An antibody Fv against a MIP18 family-like protein

The surface our binder covers is built around one helix, where hydrophobic side chains lie among charged and polar ones, and it spreads onto a neighbouring helix and nearby loops. It belongs to a MIP18 family-like domain-containing protein from Candidatus Micrarchaeota. Nothing here comes from the bench: every structure and every outcome is a computed prediction.

The target sequence: MLTKKDVVDVLMGCKDPELDADIVNLGLIYGISIAEGKDVKVTLTMTSAMCPVTSLILADAQLRLEGLPGVGKVELDLVWDPMWNPDMMSDELKYRNT

The starting antibody Fv: VH: EVKLLESGPGLVQPSQTLSLTCTVSGFSLTSRSVSWVRQPPGKGLEWIAAILGNGLIVYNSALKSRLSINRDTSKSQVFLKMNSLQTEDTAIYFCTRMFEIEPEDYWGPGTMVTVSS VL: DIQMTQSPPSLSASLGDKVTITCQASQDIRNNLAWYQQKPGKAPRQLIRYAKYLALGTPSRFSGSGSGRDFSFSISNVASEDIASYYCLQTSFPLTFGAGTKLEIK

Predicted complex (target, then binder):
Amino acid sequence: MLTKKDVVDVLMGCKDPELDADIVNLGLIYGISIAEGKDVKVTLTMTSAMCPVTSLILADAQLRLEGLPGVGKVELDLVWDPMWNPDMMSDELKYRNT
Amino acid sequence: EVKLLESGPGLVQPSQTLSLTCTVSGFSLTSRSVSWVRQPPGKGLEWIAAILGNGLIVYNSALKSRLSINRDTSKSQVFLKMNSLQTEDTAIYFCTRMFEIEPEDYWGPGTMVTVSS
Amino acid sequence: DIQMTQSPPSLSASLGDKVTITCQASQDIRNNLAWYQQKPGKAPRQLIRYAKYLALGTPSRFSGSGSGRDFSFSISNVASEDIASYYCLQTSFPLTFGAGTKLEIK
Repeated sequence: MLTKKDVVDVLMGCKDPELDADIVNLGLIYGISIAEGKDVKVTLTMTSAMCPVTSLILADAQLRLEGLPGVGKVELDLVWDPMWNPDMMSDELKYRNT
Repeated sequence: EVKLLESGPGLVQPSQTLSLTCTVSGFSLTSRSVSWVRQPPGKGLEWIAAILGNGLIVYNSALKSRLSINRDTSKSQVFLKMNSLQTEDTAIYFCTRMFEIEPEDYWGPGTMVTVSS
Repeated sequence: DIQMTQSPPSLSASLGDKVTITCQASQDIRNNLAWYQQKPGKAPRQLIRYAKYLALGTPSRFSGSGSGRDFSFSISNVASEDIASYYCLQTSFPLTFGAGTKLEIK
């Protein structure tokens, strides 16, 4: 049975190439649901609605989640409310440059 | 058992459009991604495009202006089209379900496409 | 796009040798790297995933290491069935193969 931790661990492998940080530490993941122990839905956002790499980040996340053992369908729900802001980043990421 | 099988025209002339089909079995196209990879004779591997389980499409940046990928999920088929063929597009074309956490990747046997007059 | 610089382009080894192939990424890719083997006339086959984990059926004499930008793949105790080309692949879209390394046994 898949867990939310399994999903988070996979998403930590997905980077925003412009910010050189994974989408979990960036605070881009708003929610995770798992139906019937296999069907995954991730609610997420991006740092900007005009980002030309948005489709690449979504495709990376989709591919990696499809690789989870026993996973069924994977849905990504891209949302813009609430709008992302830098305070949503993990403390480690916010203060990495002192 | 997961299987992928490519089919295509074999010989095509320059400037024509390549149409390739990947027929899959053992998994649903709505649950897993399929990629196309090509290899010119005697040369290395080049990833071309993918269509993901949720329908997202990604192309090789250098080729994307000539590429179109789509699928018919009810027939378990993925289609690749490449416009404006040139002789350097001569290659073996593979479809593949590559790179999973577990257990292994799956590749078709490949189909040779020769672009020549 | 992420570029992969693979070296050497070819290698000649004796049976029982240890050989090492390297790939360098143009930017930090963490552990998002796989190694593939392709025997003549065959489709490629994944040997190593996430830089260091053996794929199903990969003999233990194969190994991978590295993270970030610099990655290595080694074959210890090279055998005649190892005659093949080897490719690294960075696994963030758009996907990018290294140029390949042809291994020959002398």

Residues are numbered sequentially along each chain, not by an antibody numbering scheme. Binder residues are marked heavy-chain or light-chain, and all others are the target's. Each round modifies the baseline, the best design up to that point.

Q: If we change heavy-chain Gly53 to Ala, light-chain Tyr50 to Ser and light-chain Phe93 to Arg, does predicted binding go down?

A: Yes, it drops sharply, and no reliable complex emerges. In the baseline, heavy-chain Gly53 hydrogen-bonds through its backbone to Glu66, and light-chain Tyr50 only grazes Arg64. Light-chain Phe93 rests against Ala59, Asp60 and Leu63, with a backbone hydrogen bond to Asp60. Arginine may suit that largely hydrophobic seat poorly, but we cannot divide the blame. The baseline stays.

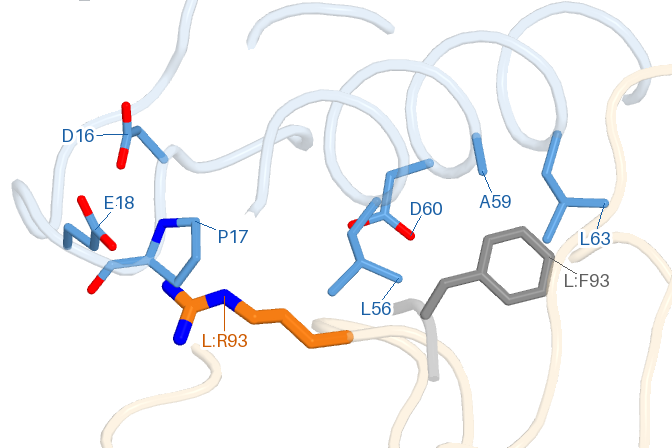
Light-chain Phe93 to Arg, overlaid on the earlier pose near Ala59, Asp60 and Leu63, with the old side chain gray, the new one orange and target residues blue. Dashes in these pictures mark polar contacts in a single prediction; the discussion ignores those that don't recur across predictions.

Q: Does heavy-chain Leu56 to Val leave predicted binding unchanged?

A: No, it goes far down, and the binder can no longer be placed with confidence. The leucine, in CDR-H2, lies against Leu58 of the target. Valine is just as apolar but shorter, so it may fail to span the gap. We keep the leucine.

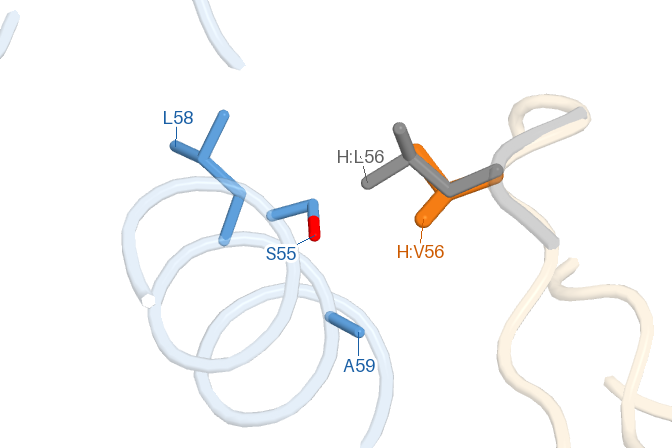
Heavy-chain Leu56 to Val, overlaid on the earlier pose beside Ser55, Leu58 and Ala59.

Q: Should the pairing of heavy-chain Leu56 to Phe and light-chain Tyr50 to Trp be avoided?

A: Yes, predicted binding drops a long way, again without a trustworthy pose. Both changes add bulk, one at the Leu58 contact and the other near Arg64. Crowding is plausible at either site, though neither is tested alone. Both changes are discarded.

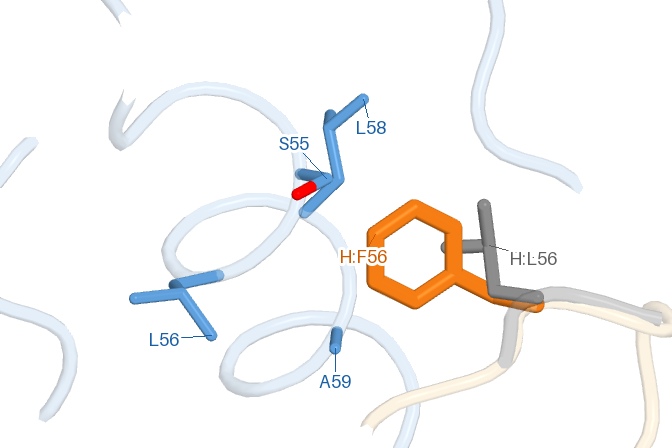
Heavy-chain Leu56 to Phe, overlaid on the earlier pose among the target's Ser55, Leu56, Leu58 and Ala59.

Q: Would heavy-chain Ser33 to Thr, Gly53 to Leu and Leu56 to Glu together help or hurt the interaction?

A: Hurt, and badly, in a prediction that settles on no dependable arrangement. In the baseline, heavy-chain Ser33 holds Glu66 by side chain and backbone, and heavy-chain Gly53 bonds to the same glutamate. Larger residues could obstruct that close approach, while a charge is an unlikely partner for Leu58. Any of these might be responsible, and none is kept.

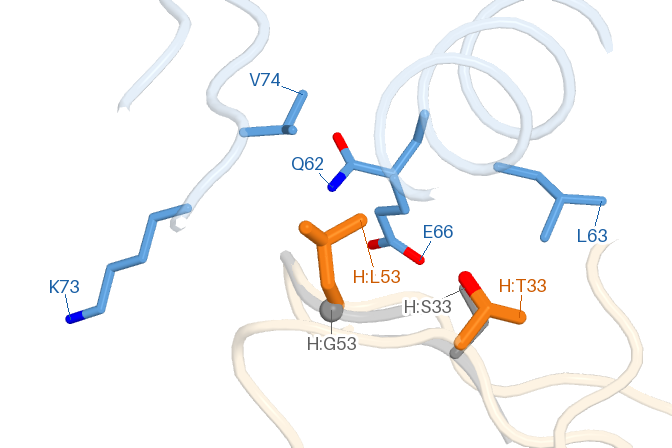
Heavy-chain Gly53 to Leu and Ser33 to Thr, overlaid on the earlier pose around Gln62, Leu63 and Glu66.

Q: How does predicted affinity respond to heavy-chain Ser31 to Tyr together with heavy-chain Ile101 to Glu?

A: It rises. The serine in CDR-H1 only skims Glu66, Gly72 and Lys73, whereas the tyrosine settles against Gly72 and Lys73. A flat ring is a good cover for exposed backbone and a lysine's hydrocarbon stem. In CDR-H3, the isoleucine touches Val10 and Gly67, and the glutamate keeps Gly67 but lets go of Val10. The ring's added contact may explain the gain, but only the pair is tested. Both changes enter the baseline.

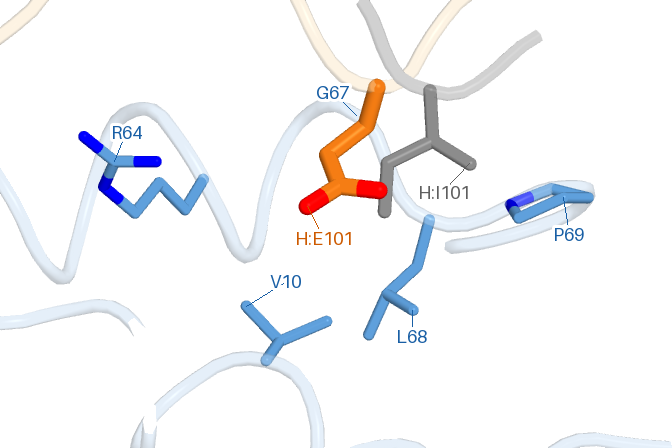
Heavy-chain Ile101 to Glu, with Val10, Arg64, Gly67 and Pro69.

Q: Do heavy-chain Arg32 to Gln and light-chain Phe93 to Tyr do anything to binding at all?

A: Yes, they are predicted to weaken it greatly, leaving the pose uncertain. The arginine hydrogen-bonds to the backbone of Val71, which a shorter, neutral glutamine might not manage. The tyrosine brings a polar hydroxyl to the patch around Ala59 and Leu63. Either could be costly, and the baseline stands.

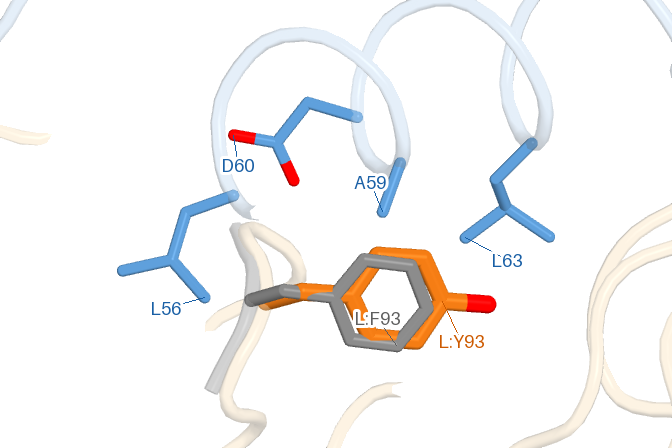
Light-chain Phe93 to Tyr, overlaid on the earlier pose next to Ala59, Asp60 and Leu63.

Q: If we introduce light-chain Tyr50 to Asn, does predicted binding go down?

A: No, it goes up. The tyrosine, in CDR-L2, merely brushes Arg64, and the asparagine makes no consistent contact with the target. The contacts do not explain the improvement. The asparagine is carried forward.

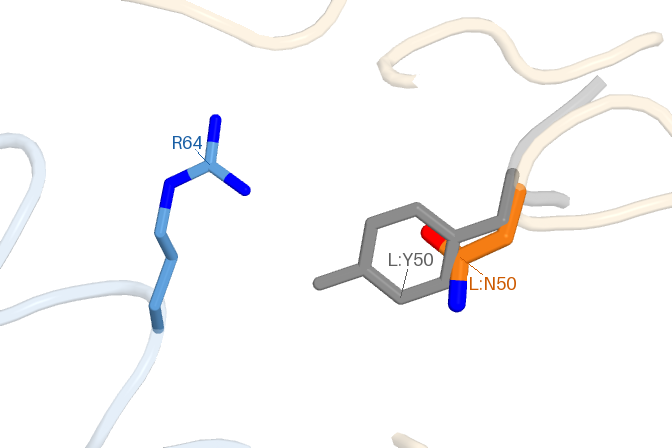
Light-chain Tyr50 to Asn, shown with Arg64.

Q: Do heavy-chain Phe99 to Ser, heavy-chain Glu100 to Val and light-chain Asn50 to Tyr leave predicted binding unchanged?

A: No, it goes up. Heavy-chain Phe99 leans on Leu63, and the serine gives that contact up. Next door, heavy-chain Glu100 has no lasting partner, but the valine nestles against Leu63 and Arg64, so the hydrophobic contact in effect moves one position along CDR-H3. The restored light-chain Tyr50 now hydrogen-bonds to Arg64, which suggests that its worth depends on its neighbours.

Other contacts shift too. Heavy-chain Arg32 leaves the backbone of Val71 and Gly72 for Glu66, and heavy-chain Glu101 trades Pro69 for Val10. The credit belongs to the combination, which becomes the baseline.

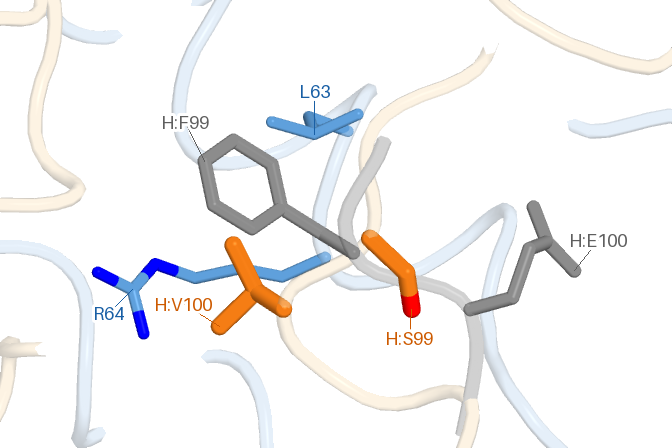
Heavy-chain Glu100 to Val and Phe99 to Ser near Leu63 and Arg64, with the old binder overlaid on the new pose.

Q: Should light-chain Phe93 to Trp be avoided?

A: Yes, predicted binding drops steeply. The tryptophan keeps Ala59, Asp60 and Leu63 and even reaches the target's Leu56, but the backbone hydrogen bond to Asp60 gives way to a bond with the backbone of Ala59. Elsewhere, heavy-chain Leu52 loses Leu63, light-chain Asp28 loses its bond to Lys15, and heavy-chain Arg32 slips from Glu66 toward Val71. The bigger ring seems to buy local contact by unsettling the wider interface. The phenylalanine stays.

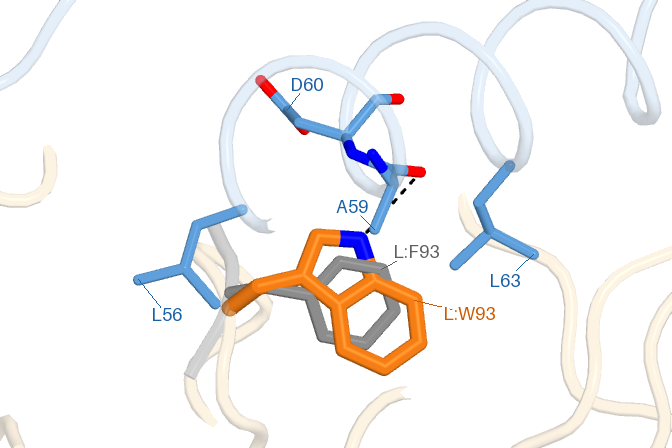
Light-chain Phe93 to Trp, with the target's Leu56, Ala59, Asp60 and Leu63.

Q: Would light-chain Arg30 to Tyr help or hurt the interaction?

A: Neither, really, as predicted binding is about the same. This CDR-L1 arginine forms a salt bridge with Asp22, hydrogen-bonds to the backbone of Met12 and lies along Lys15. The tyrosine keeps only the Lys15 contact and adds a hydrogen bond to Asp20, while light-chain Asp28 loses its bond to Lys15. This loop apparently accepts more than one set of polar partners. The baseline keeps its arginine.

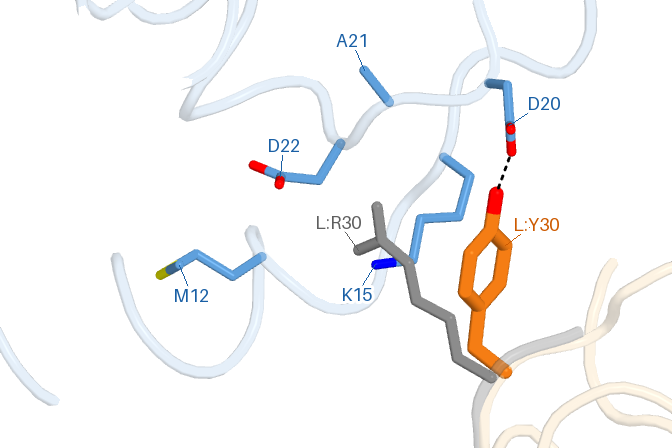
Light-chain Arg30 to Tyr, with Met12, Lys15, Asp20 and Asp22.

Q: What happens to predicted affinity with heavy-chain Leu52 to Arg, heavy-chain Val58 to Pro and light-chain Arg30 to Ser?

A: It falls heavily, and no convincing complex is found. Heavy-chain Leu52 covers Ala59, Gln62 and Leu63, and heavy-chain Val58 also touches Ala59. Arginine would press a charge onto that patch, proline could distort CDR-H2, and serine cannot form the salt bridge to Asp22. Since tyrosine also forgoes that bridge at little cost, the heavy-chain changes look more suspect, though this is unproven. Nothing is adopted.

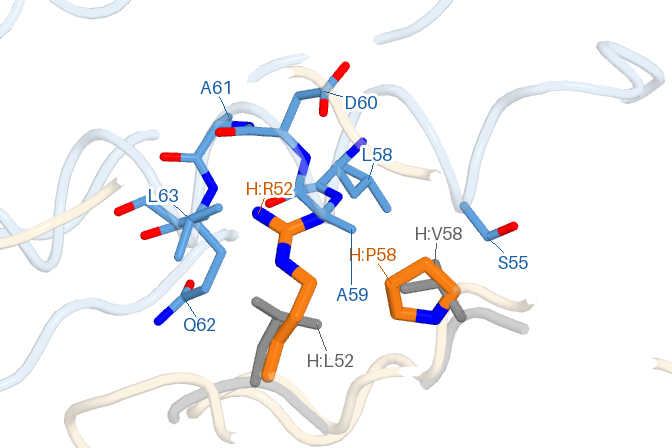
Heavy-chain Leu52 to Arg and Val58 to Pro, overlaid on the earlier pose by Ala59, Gln62 and Leu63.

Q: Do heavy-chain Tyr31 to Ile, heavy-chain Val100 to Ala and light-chain Phe93 to Tyr affect binding at all?

A: Yes, they weaken it greatly in the prediction. The isoleucine preserves the contacts with Gly72 and Lys73, but the alanine loses Leu63 and hardly reaches Arg64. The new tyrosine keeps Ala59 and Leu63 while losing Asp60, backbone bond included. Light-chain Ser92 gains a hydrogen bond to Arg64, but heavy-chain Arg32, Glu101 and Glu102 lose their close fit with Glu66, Val10 and Gly67 respectively. A looser grip on the helix is a reasonable reading, with no single culprit established. The baseline holds.

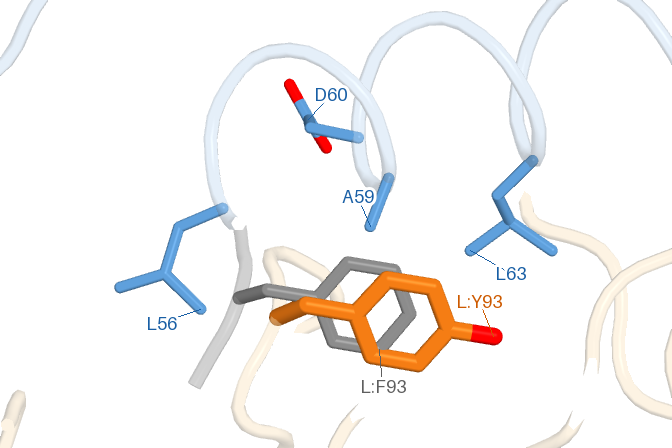
Light-chain Phe93 to Tyr, with the target's Leu56, Ala59, Asp60 and Leu63.

Q: If we introduce heavy-chain Leu56 to Val on the present baseline, does predicted binding go down?

A: Yes, it drops, though less severely than before. This time there is a pose to inspect, and the valine touches Ala59 instead of Leu58. That supports the idea that leucine's reach to Leu58 matters, and the leucine remains.

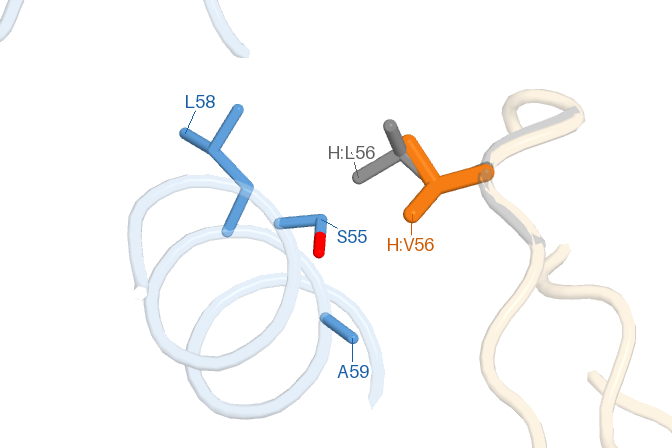
Heavy-chain Leu56 to Val, with Ser55, Leu58 and Ala59.

Q: Do heavy-chain Tyr31 to Asp and heavy-chain Ser33 to Asp leave predicted binding unchanged?

A: No, it goes far down, with no credible placement of the binder. One aspartate removes the ring covering Gly72 and Lys73. The other puts a negative charge where the serine's backbone bonds to Glu66, itself negative. Repulsion is a likely contributor, but the changes are not separated. Neither is retained.

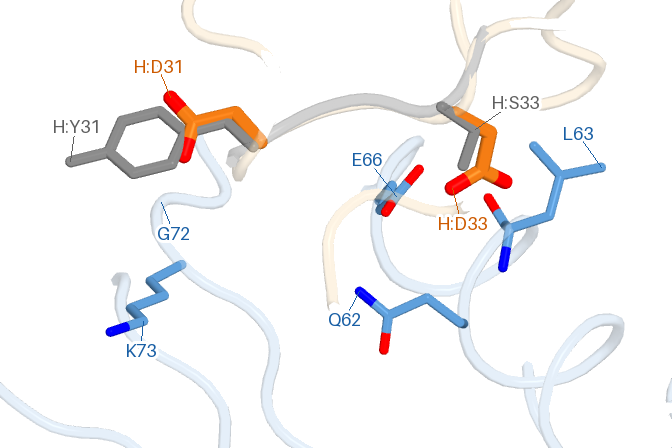
Heavy-chain Tyr31 to Asp and Ser33 to Asp, overlaid on the earlier pose near Glu66, Gly72 and Lys73.

Q: Should heavy-chain Ser33 to Ala with light-chain Asp28 to Trp be avoided?

A: Not necessarily, since the pair is predicted to be about neutral. In this baseline the serine bonds to Glu66 only through its backbone, and alanine does the same. The tryptophan keeps the backbone bond to Lys15 and rests on Asp20, removing a close approach of like charges. Light-chain Gln27 gains a bond to Lys15, while light-chain Arg30 gains contact with Met12 but loses Lys15 and the Asp22 salt bridge. Heavy-chain Arg32 also loosens against Glu66. Gains and losses may cancel, and the baseline is unchanged.

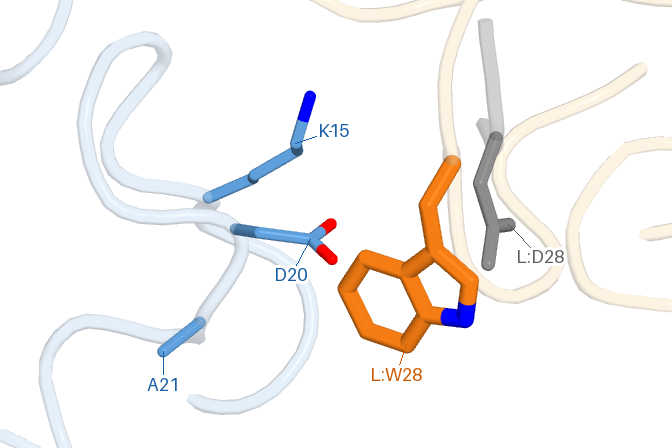
Light-chain Asp28 to Trp, with Lys15, Asp20 and Ala21.

The best design is therefore the one from round eight, predicted to bind far better than the start and with a confidently modelled interface. It carries heavy-chain Ser31 to Tyr, Phe99 to Ser, Glu100 to Val and Ile101 to Glu, and its light chain is back to the starting sequence.

The final design: VH: EVKLLESGPGLVQPSQTLSLTCTVSGFSLTYRSVSWVRQPPGKGLEWIAAILGNGLIVYNSALKSRLSINRDTSKSQVFLKMNSLQTEDTAIYFCTRMSVEEPEDYWGPGTMVTVSS VL: DIQMTQSPPSLSASLGDKVTITCQASQDIRNNLAWYQQKPGKAPRQLIRYAKYLALGTPSRFSGSGSGRDFSFSISNVASEDIASYYCLQTSFPLTFGAGTKLEIK

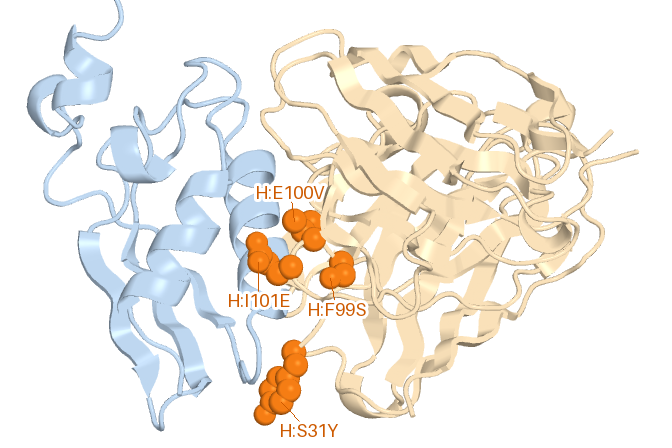
The whole final complex, with the target pale blue, the binder pale orange and side chains that differ from the start as orange spheres.

What does this target want from a binder? The predictions favor well-fitted hydrophobic side chains along the helix from Leu58 to Arg64. The clearest cases are leucine at heavy-chain 56 and phenylalanine at light-chain 93, supported in the final model by heavy-chain Leu52, Val58 and Val100. Around them, hydrogen bonds run from heavy-chain Asn54 to Gln62, from light-chain Asn32 and Tyr50 to Arg64, and from heavy-chain Arg32, Ser33 and Gly53 to Glu66. Small residues seem to suit heavy-chain 33 and 53, while heavy-chain Tyr31 and Glu101, favored as a pair, cover the end of the helix and the loop beyond. Light-chain 28 and 30 appear more forgiving.

The predictions argue against shortening heavy-chain Leu56 or enlarging light-chain Phe93. More tentatively, because the evidence comes from combined changes, they disfavor charges on the hydrophobic patch and added bulk or acid beside Glu66.